# Changes to a minibinder against muconolactone delta-isomerase

The target is muconolactone delta-isomerase from the Terrabacteria group.

Target sequence: MEFLVRTENLLPPDTPDETREQLRTGERERARQLREAGILKRLWRVPGRNATVGLYEADDPAALHDALASLPMWKWMDVSVETLATHPQEK

Starting binder sequence: MRLRGLEAAVSVELDPGKVGYYVQILEAIYMFYRNAAVESEEEAERLLRRARRELRRVFPAEAYREVIEELLREMRRELLEKLRRRQ

Co-folded model of the target and the binder:
Amino acid sequence: MEFLVRTENLLPPDTPDETREQLRTGERERARQLREAGILKRLWRVPGRNATVGLYEADDPAALHDALASLPMWKWMDVSVETLATHPQEK
Amino acid sequence: MRLRGLEAAVSVELDPGKVGYYVQILEAIYMFYRNAAVESEEEAERLLRRARRELRRVFPAEAYREVIEELLREMRRELLEKLRRRQ
């Protein structure tokens, strides 16, 4: 199943620089692992905002949740999800 | 309607900034199981047991218990209706 995921990072602005960098490094590593697993298919930055659009593929919605909740930034993310189906014209 | 209990529980128990997300995931899980193809009541019951485990894992607090059980009753109704239409 494919899912369109929109995230906005709400990490507090007073987060220490070292902590912020550690979280960013961990987030990139986890995203790399999800990409290698075939779960994270594509990722876009939204110009001018601390926001991301991602195309995810998972066996079911609970598996999608597990992937998203495993991200180091999870508790500071505002997240929306849309479940996608193949459009009839995509044959 | 029944989602109001979920929204309140998410605001208190998980993360008020993620209420919309948890509603979306709950709806996605519901539609996934409700739309499953089943050939027998036994298969439907196996799917419902799997759905219960997943829902309790994603929504572990006691505050979600009633919403989860209501959704499982609706899933069961839909799956059994599909079986009757095939017979």

All structures and binding outcomes here are computational predictions, and none has been measured.

## p.Ile29Glu + p.Phe32Glu

Both positions lie on binder helix 2, where Ile29 rests on target Pro61 and Phe32 covers target Met1, Asp60 and Pro61. With the two glutamates, the modelled interface deteriorates sharply, and the starting design is retained.

Glu29 keeps the proline contact and hydrogen-bonds to the backbone of target Ala62, but sits near the negative charge of target Asp60. Glu32 only grazes the patch the ring covered. Repulsion and lost packing probably both contribute.

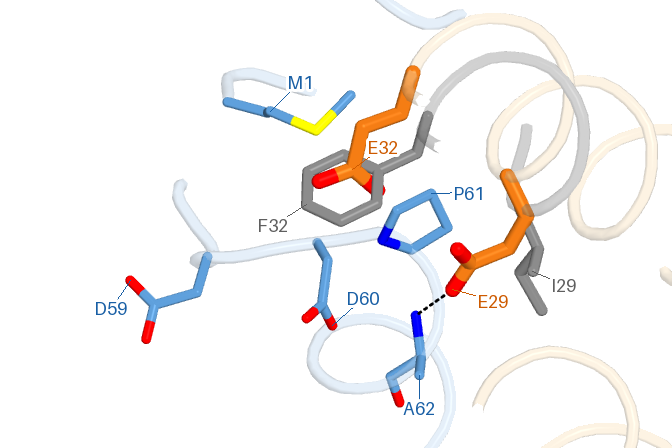
p.Ile29Glu + p.Phe32Glu beside target Met1, Asp60, Pro61 and Ala62, with old side chains gray, new ones orange and target residues blue. Here and below, any dashes link polar atoms that lie close in one sampled model; the text counts only contacts that most of the models share.

## p.Phe32Tyr

This change adds a hydroxyl to the binder ring lying over target Met1, Asp60 and Pro61. Predicted affinity is essentially unchanged, and Phe32 stays. Tyrosine covers the same residues, which suggests that the ring does the work and the hydroxyl is simply accommodated.

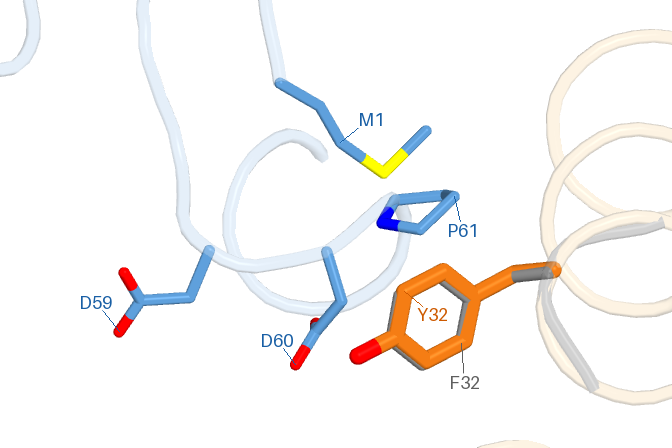
p.Phe32Tyr beside target Met1, Asp59, Asp60 and Pro61.

## p.Gly20Arg

Gly20, in binder helix 2, has no consistent contact with the target. The arginine variant is expected to be a stronger binder and becomes the best design so far.

Arg20 forms a salt bridge with Asp78 on a target strand. The charge pair need not be the cause, however: glycine is a poor helix former, and replacing it may steady the helix that carries most of the interface.

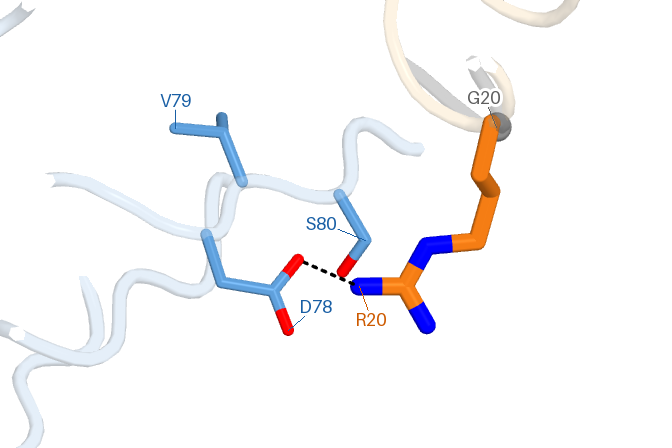
p.Gly20Arg with target Asp78, Val79 and Ser80.

## p.Tyr21Thr + p.Gln24Ser + p.Arg57Asn

Binder Tyr21 hydrogen-bonds to target His65 and nestles among that residue, Leu68, Trp74, Val79 and Val81. Binder Gln24 meets target Ser80 and the Val81 backbone, while Arg57, on binder helix 3, pairs with target Asp66. Together the changes are expected to reduce affinity greatly, and they are dropped.

Thr21 finds backbone hydrogen bonds at target Met77 and Val79 but loses His65, Leu68 and Val81. Ser24 keeps the backbone bond, and Asn57 trades the salt bridge for a hydrogen bond. Losing the large ring is a plausible cost, although this variant does not isolate it.

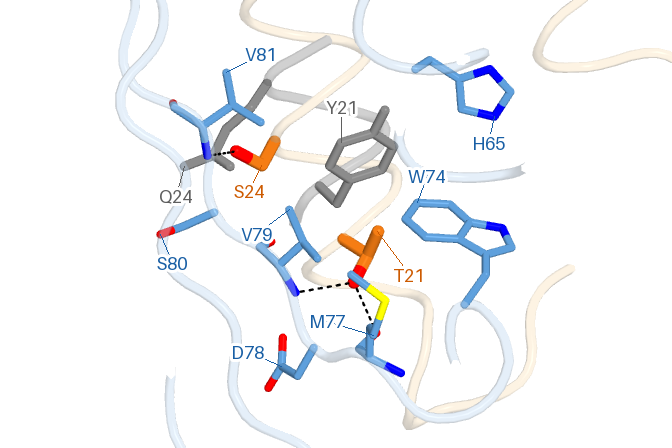
p.Tyr21Thr + p.Gln24Ser with target His65, Trp74 and Met77 through Val81.

## p.Gly17Arg + p.Glu54Asp

Gly17 on binder helix 2 just brushes target Asp78. Glu54 on binder helix 3 lies against target Ala62, close to the like charge of Asp60. The modelled interface improves, and both changes are carried forward.

Arg17 makes only glancing contact with target Leu10, Lys75 and Asp78. Asp54 keeps the glutamate's neighbours, and binder Val58 now reaches target Ala62. Replacing another helical glycine may help, or the shorter acid may let helix 3 settle closer; the two cannot be separated here.

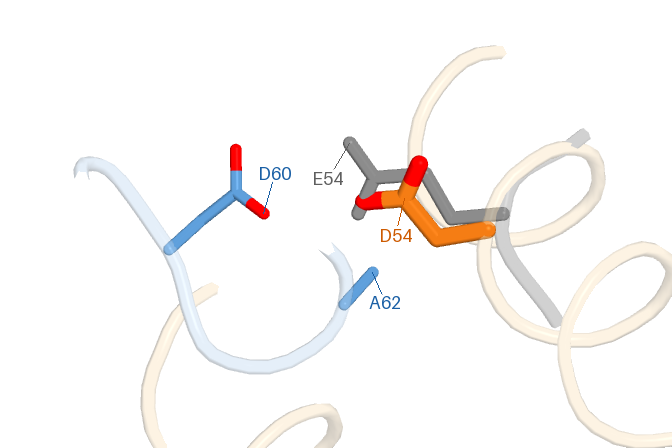
p.Glu54Asp beside target Asp60 and Ala62.

## p.Glu43Asp

Glu43 sits on binder helix 3 without a lasting target contact. Shortening it leaves the modelled interface much as it was, and the change is not kept. Asp43 finds no partner either, as seems reasonable for a conservative swap outside the contact surface.

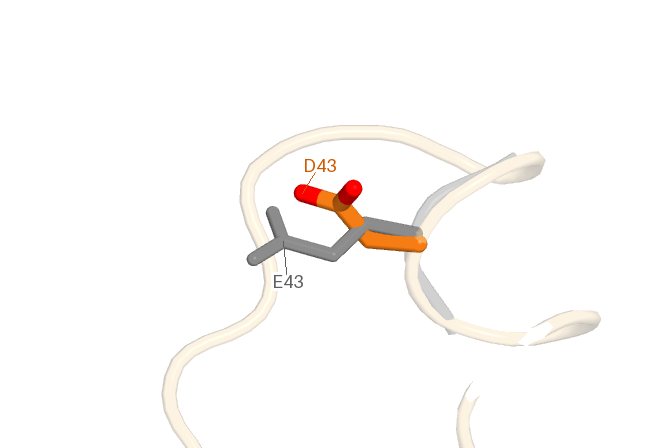
p.Glu43Asp, with no target residue near enough to be drawn.

## p.Ala28Trp + p.Phe32Trp

Binder Ala28 touches target Pro61, and Phe32, a helical turn away, spans target Met1, Asp60 and Pro61. The double tryptophan variant is expected to be a much weaker binder and is set aside.

Trp28 extends to target Phe3, Val81, Glu82 and Thr83, and Trp32 adds target Asp59. Meanwhile, binder Gln24 loses target Ser80, and binder Ile25 comes away from target Pro61 and His65. The bulky rings probably prop the helix off its seat, gaining local contacts at the expense of central ones.

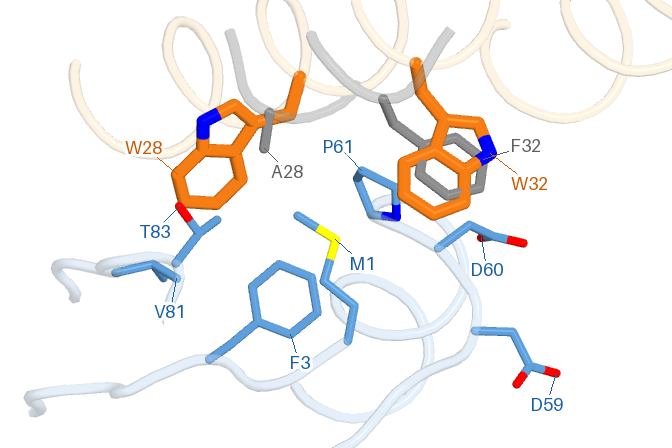
p.Ala28Trp + p.Phe32Trp among target Met1, Phe3, Asp59, Asp60, Pro61, Val81 and Thr83.

## p.Phe32Arg

Here a flexible, charged side chain replaces the binder ring on target Met1, Asp60 and Pro61. This is expected to reduce affinity, so Phe32 remains.

Arg32 still lies against target Met1 and Asp60, but forms no salt bridge and misses Pro61. Binder Ile25 also loses target Pro61 and His65, though binder Arg57 picks up target Ala62. Despite its acidic residues, this patch appears to prefer a flat ring to a complementary charge.

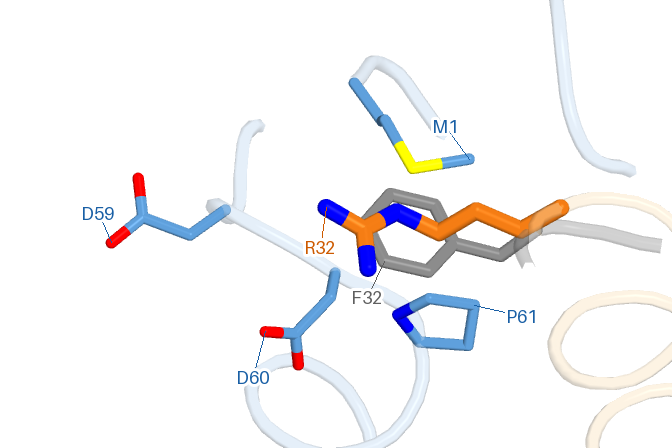
p.Phe32Arg next to target Met1, Asp59, Asp60 and Pro61.

## p.Asp15Ala + p.Gln24Leu + p.Arg57Tyr

Asp15, in a binder loop, skims target Lys75. Binder Gln24 lies along target Ser80 and Val81, bonding to the latter's backbone, and binder Arg57 pairs with target Asp66. Expected affinity holds about level, and the best design so far stands.

Ala15 has no stable contact, Leu24 retains only target Ser80, and Tyr57 both leans on and hydrogen-bonds to target Asp66. Neither the backbone bond nor the salt bridge seems indispensable, though gains and losses could be cancelling.

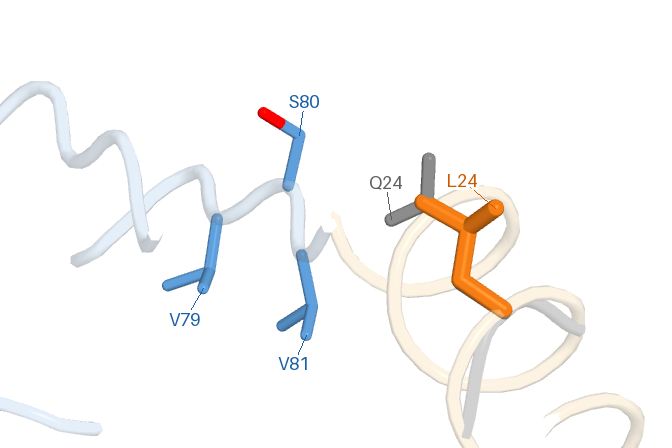
p.Gln24Leu alongside target Val79, Ser80 and Val81.

## p.Tyr21His + p.Asp54Val + p.Val58Ser

Binder Tyr21 occupies the site formed by target His65, Leu68, Trp74, Val79 and Val81. On binder helix 3, Asp54 meets target Ala62 near Asp60, and Val58 covers target Ala62 and His65. The modelled interface deteriorates markedly, and none of the changes is kept.

His21 preserves the hydrogen bond to target His65 but no longer reaches Leu68 or Val81. Val54 and Ser58 hardly reach target Ala62. Reduced nonpolar packing on both helices likely outweighs any relief from removing the acid.

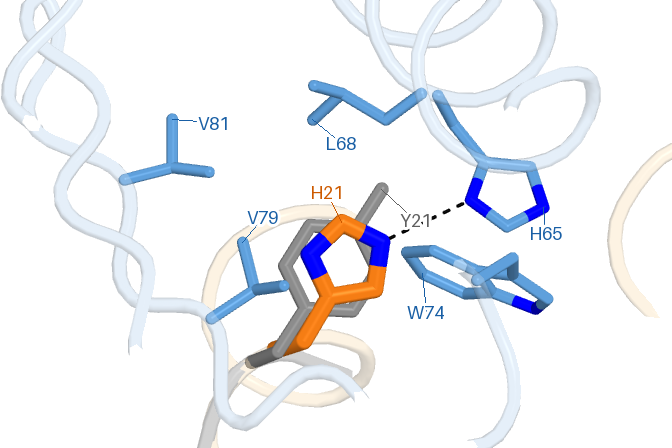
p.Tyr21His among target His65, Leu68, Trp74, Val79 and Val81.

## p.Ile25Lys + p.Arg50Leu + p.Arg57Phe

Ile25 on binder helix 2 sits against target Pro61 and His65. On binder helix 3, Arg50 lightly touches target Asp60 and Arg57 pairs with target Asp66. A far weaker binder is expected from this combination, which is discarded.

The variant cannot be placed reliably on the target, so there are no new contacts to interpret. Burying a lysine charge in place of isoleucine could be costly, but the arginine replacements may also matter.

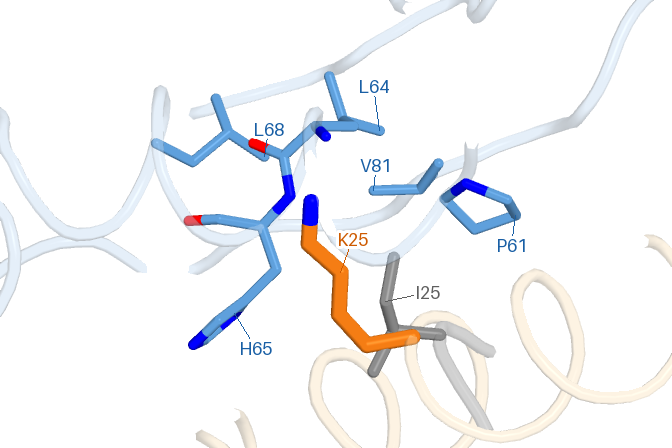
p.Ile25Lys, superimposed on the earlier design's pose, with target Pro61, Leu64, His65, Leu68 and Val81.

## p.Arg17Met + p.Ile29Lys

Binder Arg17 grazes target Leu10, Lys75 and Asp78, while binder Ile29 rests on target Pro61. The pair of changes is expected to reduce affinity substantially and is not adopted.

Met17 settles against target Leu10, Trp76, Met77 and Asp78, and Lys29 still meets target Pro61. Yet binder Ile25 loses target Pro61 and His65, suggesting that one or both changes shift the middle of helix 2 out of position.

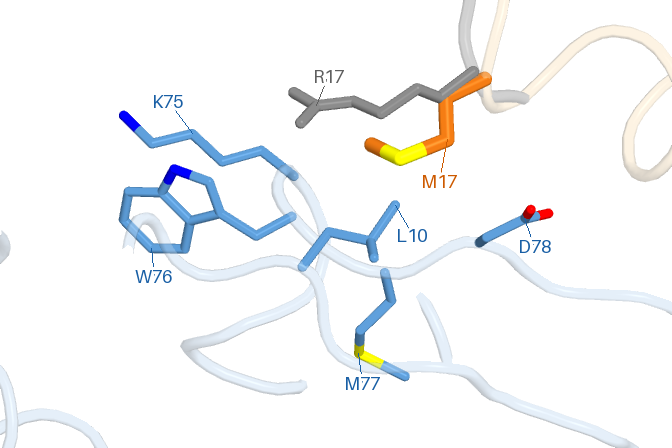
p.Arg17Met with target Leu10 and Lys75 through Asp78.

## p.Val58Glu

Val58 gives binder helix 3 a compact nonpolar contact with target Ala62 and His65. With this change alone the modelled interface deteriorates severely, so valine stays.

Glu58 touches and hydrogen-bonds to target His65, but brings its carboxylate near target Asp66, and binder Ile25 slips off target Pro61. The new bond probably cannot repay the repulsion and the cost of stripping water from a charged group.

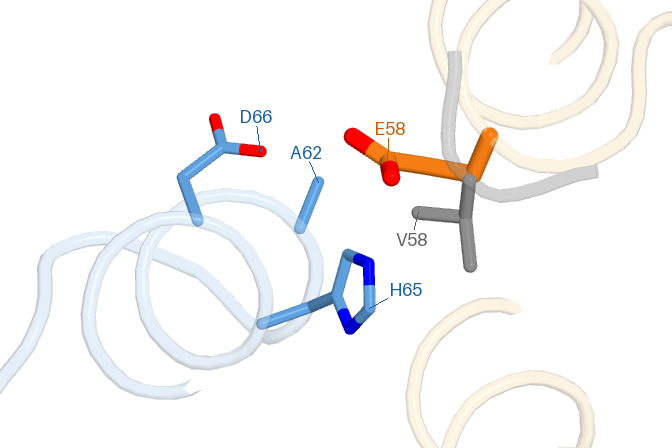
p.Val58Glu beside target Ala62, His65 and Asp66.

## p.Lys18Met + p.Phe32Arg + p.Arg57Trp

Lys18 on binder helix 2 lies along target Trp74 and hydrogen-bonds to the backbone of Trp74 and Met77. Binder Phe32 covers target Met1, Asp60 and Pro61, and binder Arg57 pairs with target Asp66. This variant is expected to be a much weaker binder and goes no further.

Met18 keeps the tryptophan contact without the hydrogen bonds, Arg32 again misses target Pro61, and Trp57 only skims target Ala62 and Asp66. Since p.Phe32Arg alone costs less, the lost polar contacts at 18 or 57 may add to the damage.

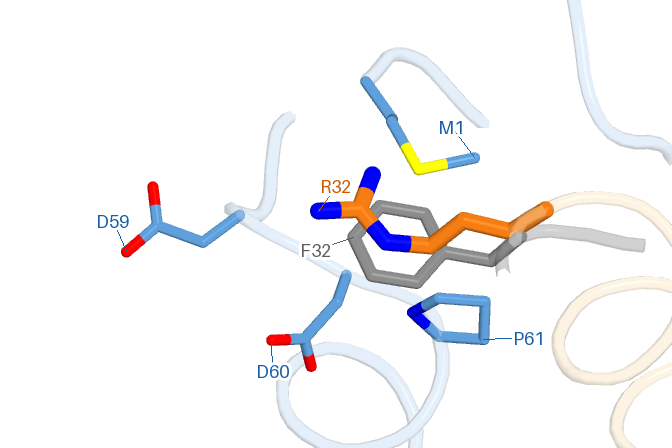
p.Phe32Arg with target Met1, Asp59, Asp60 and Pro61.

## p.Leu14Tyr + p.Asp15Gly + p.Phe32Tyr

Leu14 on binder helix 1 has no regular target partner, neighbouring Asp15 brushes target Lys75, and binder Phe32 lies over target Met1, Asp60 and Pro61. These changes are expected to enhance affinity, and all three enter the best design so far.

Neither Tyr14 nor Gly15 engages the target, and Tyr32 keeps the ring's contacts, while binder Arg17 now rests against target Leu10. The contacts explain little of the gain. Because p.Phe32Tyr was neutral in the starting design, an adjustment of the loop leading into helix 2 is one possibility.

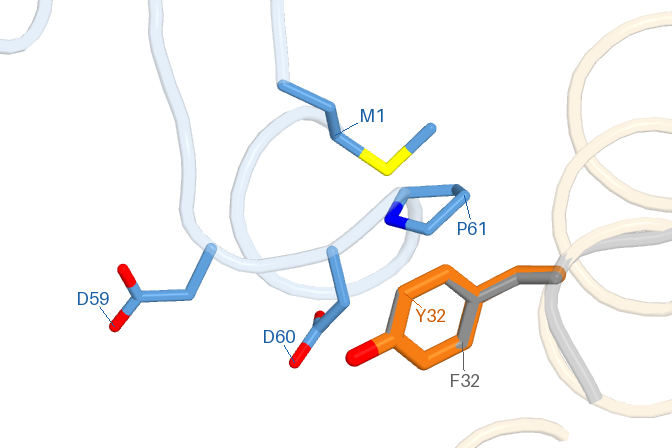
p.Phe32Tyr with target Met1, Asp59, Asp60 and Pro61.

## p.Arg20Gly + p.Tyr21Phe + p.Ile29Pro

Binder Arg20 pairs with target Asp78 and touches Ser80. Binder Tyr21 hydrogen-bonds to target His65 from its hydrophobic site, and binder Ile29 meets target Pro61. The modelled interface deteriorates drastically, and the changes are dropped.

No dependable binding arrangement emerges. Proline and glycine could both destabilize helix 2, and phenylalanine lacks the hydrogen-bonding hydroxyl, but their separate costs are unknown.

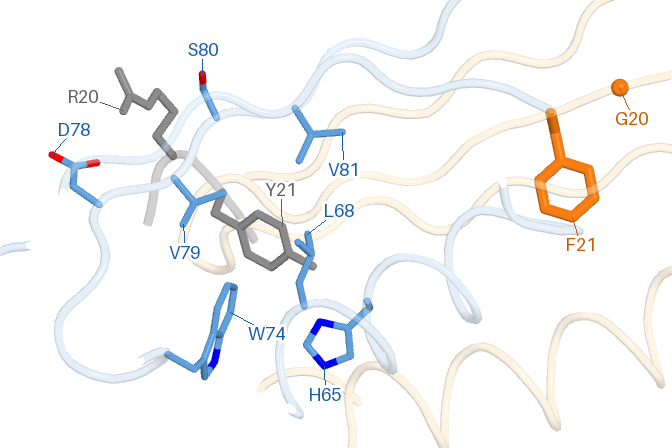
p.Arg20Gly + p.Tyr21Phe, superimposed on the earlier design's pose, with target His65, Leu68, Trp74 and Asp78 through Val81.

## p.Arg17Met + p.Ile25Asn

Binder Arg17 leans on target Leu10, and binder Ile25 spans target Pro61 and His65. The variant is expected to be a weaker binder and is not retained.

Met17 moves to target Trp76 and Met77. Asn25 touches target Pro61 and bonds to its backbone, but gives up His65. A polar amide may be a poor substitute for isoleucine's nonpolar surface, although p.Arg17Met, never tried alone, could share the responsibility.

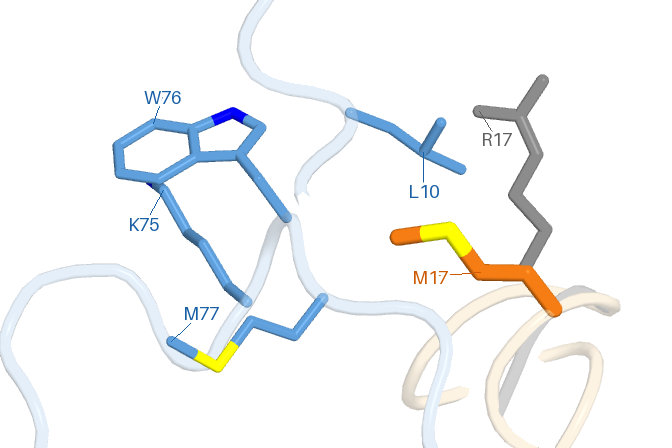
p.Arg17Met near target Leu10, Lys75, Trp76 and Met77.

## p.Arg20Glu

This change reverses the charge of the binder residue that pairs with target Asp78 and touches Ser80. Predicted affinity scarcely moves, and Arg20 is kept.

Glu20 places a like charge near target Asp78 with no evident penalty. The earlier gain at this position therefore probably owes more to replacing a helical glycine than to the salt bridge.

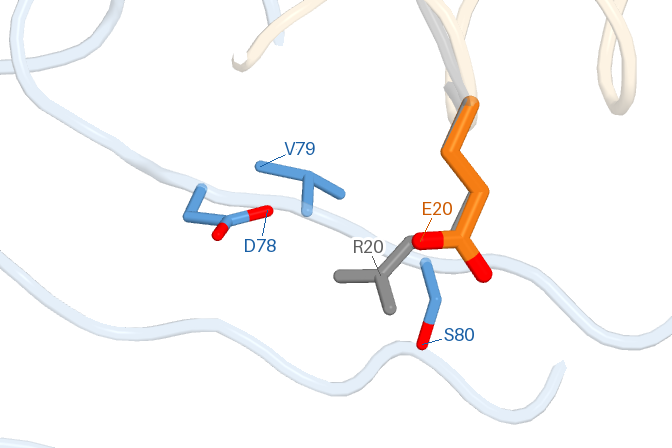
p.Arg20Glu beside target Asp78, Val79 and Ser80.

## The resulting design

The best design overall carries p.Leu14Tyr + p.Asp15Gly + p.Gly17Arg + p.Gly20Arg + p.Phe32Tyr + p.Glu54Asp. It is expected to be a much stronger binder than the starting design, and its interface is predicted with confidence.

Final binder sequence: MRLRGLEAAVSVEYGPRKVRYYVQILEAIYMYYRNAAVESEEEAERLLRRARRDLRRVFPAEAYREVIEELLREMRRELLEKLRRRQ

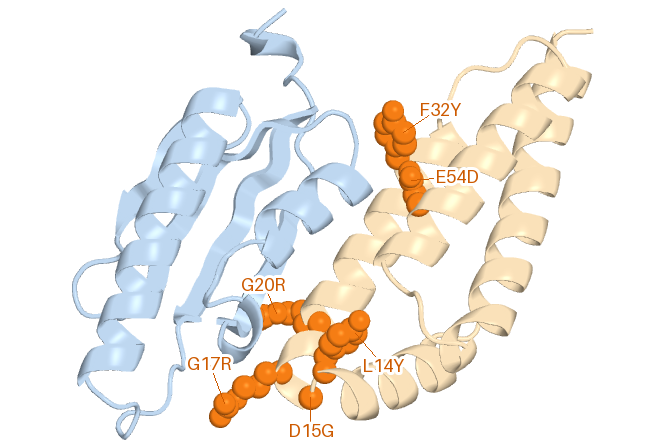
The whole final complex, with the target pale blue, the binder pale orange and side chains that differ from the start as orange spheres.

## What the predictions favor against this target

The predictions favor a well-seated binder helix 2 with a largely nonpolar centre. Tyr21 supplies a large ring for target Leu68, Trp74, Val79 and Val81, along with a hydrogen bond to His65. Binder Ile25, Ala28 and Ile29 gather around target Pro61, and loss of Ile25 packing recurs among variants with lower predicted affinity. Binder position 32 suits phenylalanine or tyrosine, and position 58 on helix 3 suits a compact nonpolar residue such as valine. These last two preferences have support from single changes, whereas the others are inferred from combinations.

The polar edge appears more permissive. Binder position 20 does about equally well with arginine or glutamate, so helix propensity may count for more than charge. Binder Gln24 and Arg57 bond to the target's Val81 backbone and Asp66 respectively, yet leucine and tyrosine are tolerated there in combination. Binder Lys18 seems worth keeping for its bonds to the target backbone at Trp74 and Met77, though its contribution is not isolated.

The predictions argue against replacing nonpolar contacts with charges, especially with acids near target Asp60 and Asp66. They also disfavor combinations that shrink binder Tyr21, crowd positions 28 and 32 with tryptophans, or put proline and glycine into helix 2. An added contact appears to be worth little if it disturbs the central packing.